# Editing a nanobody against a Ruminococcus DUF2262 domain-containing protein

Target, DUF2262 domain-containing protein: MFGKKEQPPQPQTPQRVYIDTPFGQFTDYYEQHNNPSCCNVFDWYEDDGEPLEVTVFYDDPVAKTADKGFEALGRFLADKANVDYRVKMAALDALADSEGFIPDENGMLTSKSLFLDGMRIEYIEIDREGNAEFGIYECRAQDVRMVAVTLTDKGTFEVKVSRYGEEEW

Starting nanobody, numbered sequentially like the target: EVQLVESGGGLVQPGGSLRLSCAASDYLFGFRLMGWYRQAPGKGREFVAAISGRGRTGYADSVKGRFTISRDNSKNTVYLQMNSLRAEDTAVYYCAATGPERNKFSYWGQGTQVTVSS

This is the structural model for those sequences.
Amino acid sequence: MFGKKEQPPQPQTPQRVYIDTPFGQFTDYYEQHNNPSCCNVFDWYEDDGEPLEVTVFYDDPVAKTADKGFEALGRFLADKANVDYRVKMAALDALADSEGFIPDENGMLTSKSLFLDGMRIEYIEIDREGNAEFGIYECRAQDVRMVAVTLTDKGTFEVKVSRYGEEEW
Amino acid sequence: EVQLVESGGGLVQPGGSLRLSCAASDYLFGFRLMGWYRQAPGKGREFVAAISGRGRTGYADSVKGRFTISRDNSKNTVYLQMNSLRAEDTAVYYCAATGPERNKFSYWGQGTQVTVSS
Repeated sequence: MFGKKEQPPQPQTPQRVYIDTPFGQFTDYYEQHNNPSCCNVFDWYEDDGEPLEVTVFYDDPVAKTADKGFEALGRFLADKANVDYRVKMAALDALADSEGFIPDENGMLTSKSLFLDGMRIEYIEIDREGNAEFGIYECRAQDVRMVAVTLTDKGTFEVKVSRYGEEEW
Repeated sequence: EVQLVESGGGLVQPGGSLRLSCAASDYLFGFRLMGWYRQAPGKGREFVAAISGRGRTGYADSVKGRFTISRDNSKNTVYLQMNSLRAEDTAVYYCAATGPERNKFSYWGQGTQVTVSS
């Protein structure tokens, strides 16, 4: 059972190759980009109109199969609100550990619930073992941070926080 | 291959405005974190602004209130509207996007010169 039918491909400059999956038609990246994955967009947040990109890595790039990845995606789509909340809580805990208070864009301190309401998952990448990375870009600080929350195939969380403005060219 | 091409730089007087553009060629623009950085002569690269795929924006303190980053996915383009320009804003401005590794900027443009001089 899907929450939503397949998303149309992004309107792009051409040369996309498509494959059929249980979750609609995905764009294949193997033939054009030597990247053993496929992607589609989903309405993860029903009322904001902004789609979320999901990438699923193939377990067999020649056959373009991803059994564990699509099984994980099915579980996420069946339980979006709970997955979203749990991922955001893991991200918030990692950000609080690294930053303390995180003021909004106007310098106002926010409650935990308002901060969670402002978070949005930006992408999901599911590897060939069914581990899923959920990316959150926090841009309300002076620089950009990414919180990569991995939900493992065993149901545990691993979290990494990165800062973009501190890397060398 | 993905290319980022900046345009819109030039010479402007203090208090003036410029709009920079960054066009992405053949890459999937709509879902990448995109940013602007600048580098003045003899100085290190400085973060200016960023915009996420979902439209979340962040700004360096030195440009808040004067600069606005935006994106138009139908044109695969990111913009930087720069108002109330100051001499300190003189720099080469670079567009950047995340690549296969989503935790760092891997694609960079060649830069466009902005000069603020009376």

All structures and outcomes here are computed predictions, not measurements.

## Candidate 1

Q: The starting nanobody is the template. Its Phe31 touches target Val41, Pro51 and Glu53, Ser52 hydrogen-bonds to Glu122, Gly53 grazes Glu122, and Arg102 salt-bridges Glu53 and Glu125. Are Phe31 to Leu, Ser52 to Thr, Gly53 to Arg and Arg102 to Met deleterious?

A: Yes, strongly so in the prediction. Arg53 reaches the target's Pro51 backbone, but Leu31 loses contact, Thr52 drops the hydrogen bond, and Met102 cannot pair with the glutamates. The lost polar bonds probably matter.

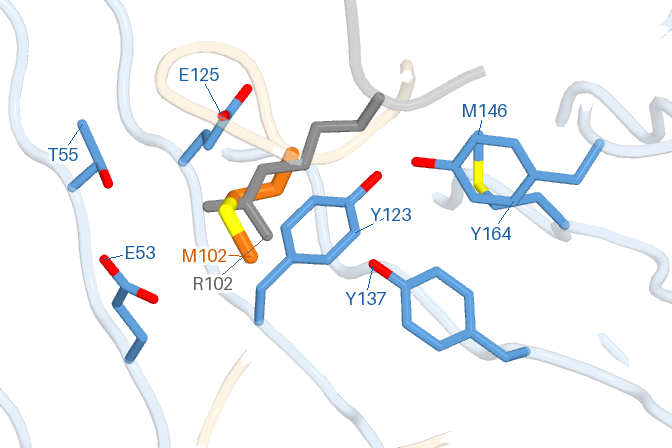
Arg102 to Met near target Glu53 and Glu125, with the old side chain gray, the new orange and target residues blue. Only one of the repeated predictions is pictured each time, with dashes for its possible hydrogen bonds; the text counts only contacts that most of the models share.

## Candidate 2

Q: In CDR1, Asp26 brushes target Thr13, and Leu28 brushes Tyr29 and Glu53. Do Asp26 to Thr and Leu28 to Val improve binding, or are they a liability?

A: Neither; they are predicted neutral, and the template stays. Neither new residue keeps steady contact, but there was apparently little to lose.

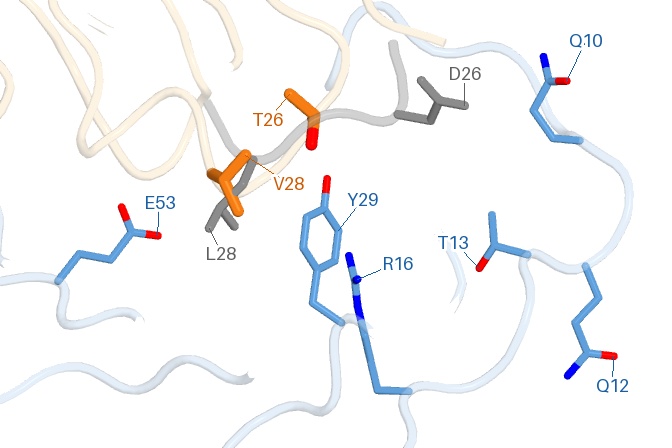
Asp26 to Thr and Leu28 to Val near target Thr13 and Tyr29.

## Candidate 3

Q: CDR2's Arg54 salt-bridges target Asp48 and hydrogen-bonds to Glu50 and Glu122, while CDR3's Asn103 skims Met146. What do Arg54 to Phe and Asn103 to Ser do to the interaction?

A: They loosen it in the model. Ser103 remains marginal. Phe54 lies against target Glu50, Pro51, Arg120 and Glu122 without those polar bonds, likely a poor trade in an acidic patch.

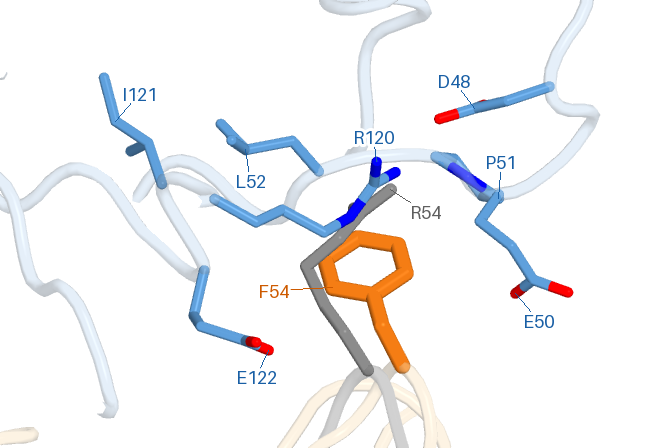
Arg54 to Phe near target Asp48, Glu50 and Glu122.

## Candidate 4

Q: Arg54 pairs with target Asp48, and Lys104 grazes Tyr164 and Glu167. Are Arg54 to Leu and Lys104 to Leu deleterious?

A: Yes, predicted binding falls. Leu104 only skims target Tyr164. Leu54 keeps its backbone bond to Glu122 but loses Tyr45, Asp48 and Glu50, suggesting that arginine's reach and charge count.

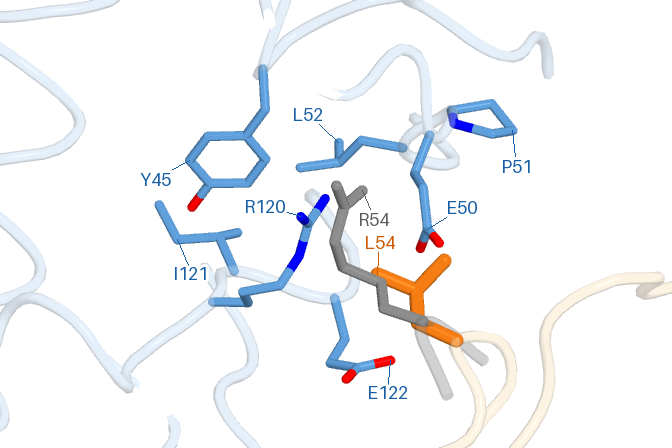
Arg54 to Leu near target Tyr45, Glu50 and Glu122.

## Candidate 5

Q: Phe29 and Arg32 lack steady contacts, Gly53 grazes target Glu122, and Phe105 rests on Tyr164. Do Phe29 to His, Arg32 to Pro, Gly53 to Leu and Phe105 to Tyr help or hurt?

A: They improve predicted binding, and this becomes the template. His29 hydrogen-bonds to target Glu53 and touches Cys39, Asn40 and Val41, while Pro32 meets Tyr137. Leu53 stays peripheral and Tyr105 keeps Tyr164. The new CDR1 contacts may explain the gain, though no edit is isolated.

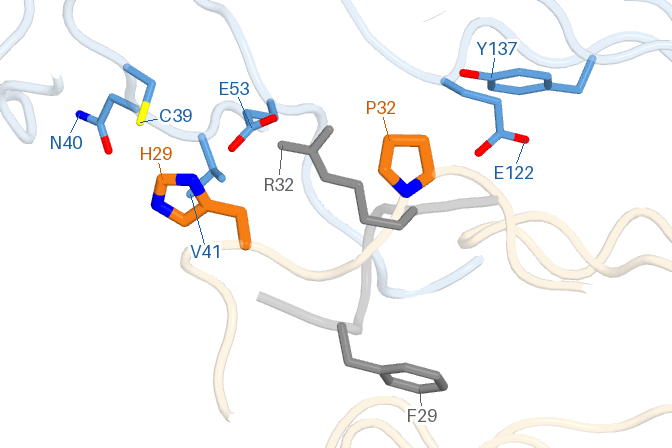
Phe29 to His and Arg32 to Pro near target Glu53 and Tyr137, with the old binder laid onto the new pose.

## Candidate 6

Q: Pro32 and Thr98 touch target Tyr137, Arg56 lies against Arg120, and Arg102 pairs with Glu53 and Glu125. What do Pro32 to Arg, Arg56 to Ser, Thr98 to Leu and Arg102 to Met do?

A: They loosen the modelled interaction. The pose shifts, with Arg32 taking over both target glutamates, Ser56 making only slight contact and Leu98 meeting Trp169. Met102 loses the backbone bonds to Tyr137 and Tyr164, so relocating the charge may not replace the original anchor.

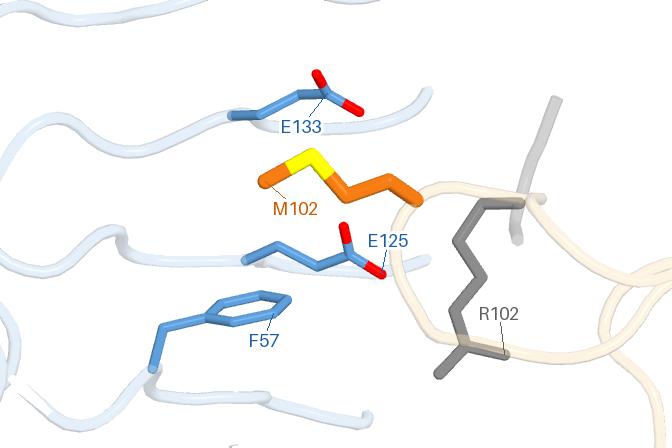
Arg102 to Met near target Phe57 and Glu125, with the old binder laid onto the new pose.

## Candidate 7

Q: Neither Gly30 nor Phe31 steadily touches the target in this template. Are Gly30 to Ser and Phe31 to Leu deleterious?

A: No; they are predicted to be advantageous and join the template. Ser30 hydrogen-bonds to target Glu53 through both backbone and side chain, the likely benefit, since Leu31 makes no steady contact. The binder's Leu28 also gains a backbone bond to target Tyr29.

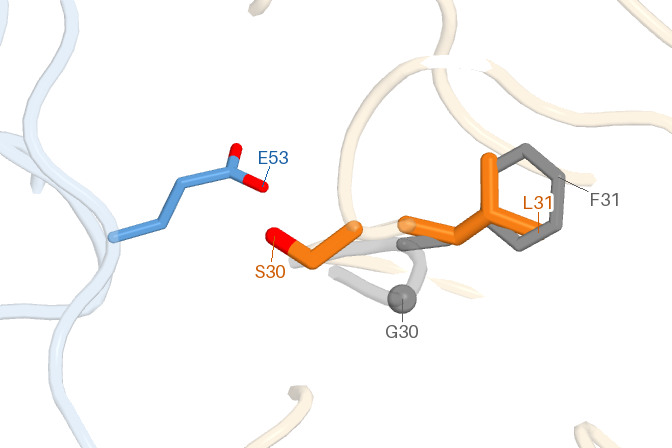
Gly30 to Ser and Phe31 to Leu beside target Glu53.

## Candidate 8

Q: Asp26 brushes target Thr13, Arg102 pairs with Glu53 and Glu125, Asn103 skims Ser162, and Lys104's backbone bonds to Tyr164. Are Asp26 to Trp, Arg102 to Asp, Asn103 to Phe and Lys104 to Glu an improvement or a liability?

A: They are a major predicted liability. The nanobody has no reliable placement, so new contacts are unknown. The acidic target may repel two new acids in CDR3.

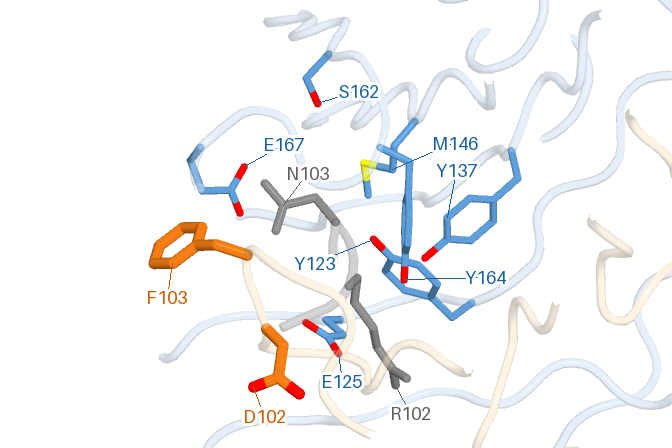
Arg102 to Asp and Asn103 to Phe near target Glu125 and Tyr164, with the variant laid onto the earlier pose.

## Candidate 9

Q: Ser30 bonds to target Glu53, and Arg54 to Asp48, Glu50, Pro51 and Glu122. What do Ser30 to Arg and Arg54 to Tyr do?

A: They greatly loosen the predicted interaction. Arg30 salt-bridges target Glu50 but loses the Glu53 hydrogen bonds. Tyr54 bonds to Glu50's backbone but gives up Asp48. One new charge pair seemingly cannot cover both losses.

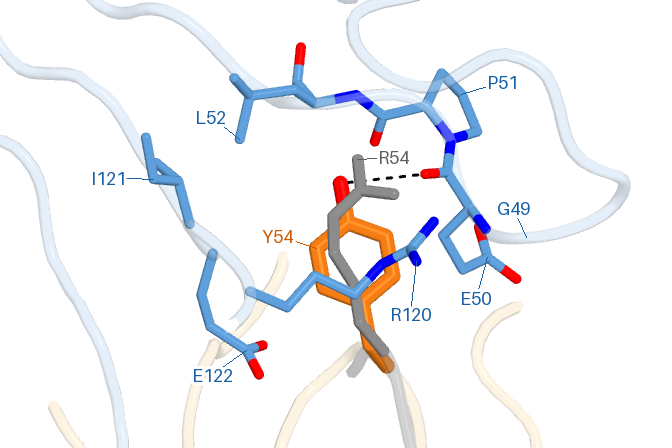
Arg54 to Tyr near target Glu50, Arg120 and Glu122.

## Candidate 10

Q: Asp26 brushes target Thr13, while Ser30 holds Glu53. Are Asp26 to Arg and Ser30 to Gly deleterious?

A: Yes, severely, by prediction. Arg26 salt-bridges target Glu53, but Gly30 loses contact and Leu28 loses its bond to Tyr29. Serine's short hydrogen bonds may seat CDR1 better than a long, flexible arginine does.

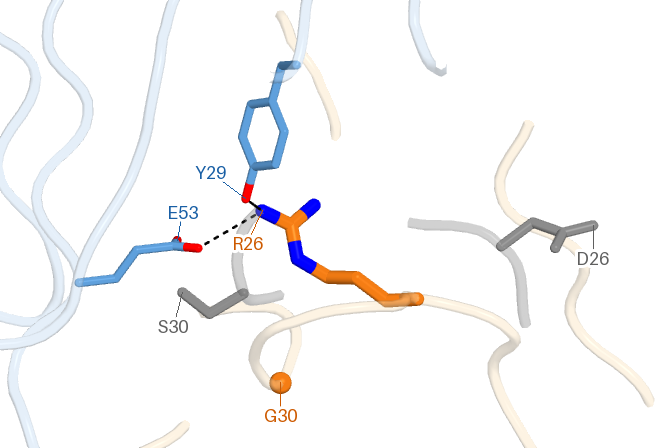
Asp26 to Arg and Ser30 to Gly near target Tyr29 and Glu53, with the old binder laid onto the new pose.

## Candidate 11

Q: Ser30 bonds to target Glu53, and Asn103 skims Met146 and Ser162. Do Ser30 to Asp and Asn103 to Tyr help or hurt?

A: They badly hurt predicted binding. Tyr103 bonds to target Glu133 and touches Met146, Ala148 and Lys160. Asp30 keeps the backbone bond but puts a negative charge beside Glu53, a plausible penalty, though the tyrosine may share responsibility.

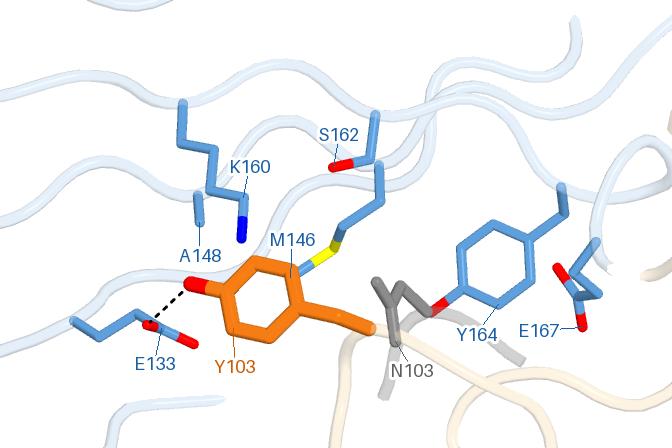
Asn103 to Tyr near target Glu133, Met146 and Lys160.

## Candidate 12

Q: Asp26 brushes target Thr13, and CDR2's Gly55 has no steady partner. What do Asp26 to Glu and Gly55 to Arg do?

A: They tighten the modelled interaction, giving a new template. Glu26 merely grazes target Arg16, whereas Arg55 salt-bridges Glu50. Adding positive charge while keeping Arg54 probably suits this acidic loop.

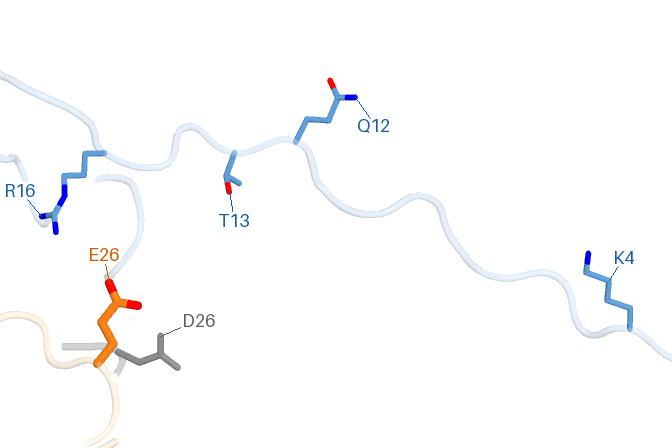
Asp26 to Glu near target Thr13 and Arg16.

## Candidate 13

Q: Gly58 grazes target Cys139, and Asn103 now hydrogen-bonds to Ser162. Are Gly58 to Leu and Asn103 to Tyr deleterious?

A: Yes, the predicted loss is large. Leu58 presses against target Cys139 and Tyr103 again reaches Glu133, but the pose shifts and CDR1 loses contacts with Tyr29. The extra bulk may displace the nanobody.

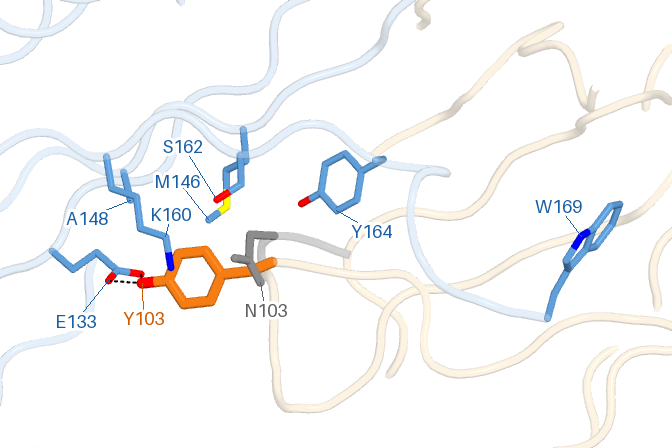
Asn103 to Tyr near target Glu133, Met146 and Ser162.

## Candidate 14

Q: Pro32 sits against target Tyr123 and Tyr137, and Arg54 spans Asp48, Glu50 and Glu122. Are Pro32 to Met and Arg54 to Val an improvement or a liability?

A: They are a serious liability in the model. Met32 keeps only target Tyr137, Val54 touches only Arg120, and Ser30 loses its backbone bond to Glu53. Dismantling the Arg54 network is the likeliest cause.

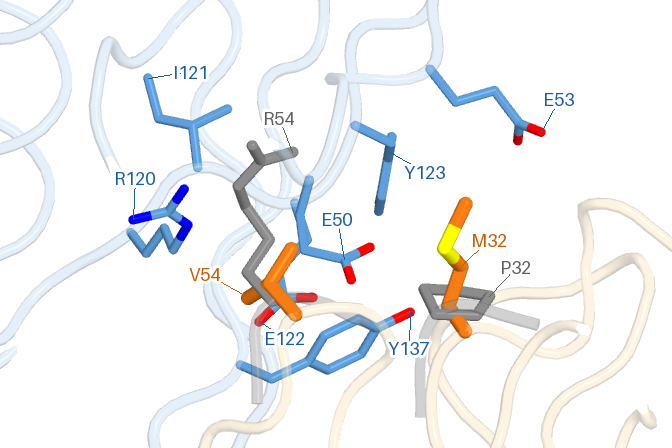
Pro32 to Met and Arg54 to Val near target Glu50, Arg120 and Tyr137.

## Candidate 15

Q: Leu33 contacts target Tyr137, Val144 and Tyr164, Ser52 bonds to Glu122, Tyr59 grazes Gln142, and Tyr105 rests on Tyr164. What do Leu33 to Lys, Ser52 to Pro, Tyr59 to Arg and Tyr105 to Leu do?

A: They drastically loosen the predicted interaction, leaving no dependable pose to inspect. Burying lysine among hydrophobic residues and removing serine's hydroxyl could both contribute.

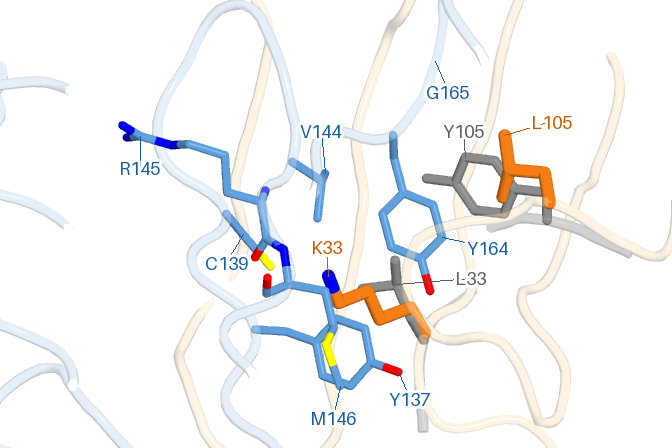
Leu33 to Lys and Tyr105 to Leu near target Tyr137, Val144 and Tyr164, with the variant laid onto the earlier pose.

## What the target wants

Candidate 12, which also carries the edits of candidates 5 and 7, is the best design. It is predicted to bind far better than the start, with a confidently modelled interface.

Final nanobody: EVQLVESGGGLVQPGGSLRLSCAASEYLHSLPLMGWYRQAPGKGREFVAAISLRRRTGYADSVKGRFTISRDNSKNTVYLQMNSLRAEDTAVYYCAATGPERNKYSYWGQGTQVTVSS

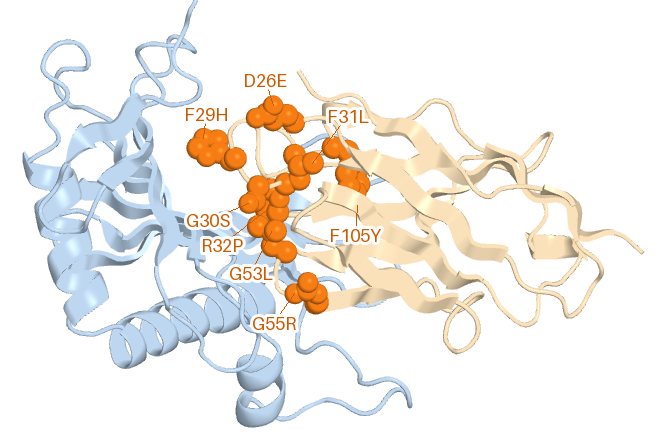
The final complex, with the target pale blue, the binder pale orange and side chains that differ from the start as orange spheres.

The predictions favor arginines facing the target's acids: binder Arg54 at Asp48, Arg55 at Glu50 and Arg102 at Glu125. They also favor compact hydrogen-bonding side chains, with binder His29 and Ser30 at target Glu53, Ser52 at Glu122 and Asn103 at Ser162. The target's Tyr123, Tyr137, Val144 and Tyr164 suit nonpolar or aromatic contact, supplied by binder Pro32, Leu33 and Tyr105.

The predictions disfavor replacing binder Arg54, Arg102 or Ser30, adding acids near the target's glutamates, and putting an aromatic ring at binder position 103, even when it adds contacts. Because every candidate combines edits, these preferences for individual positions remain inferences.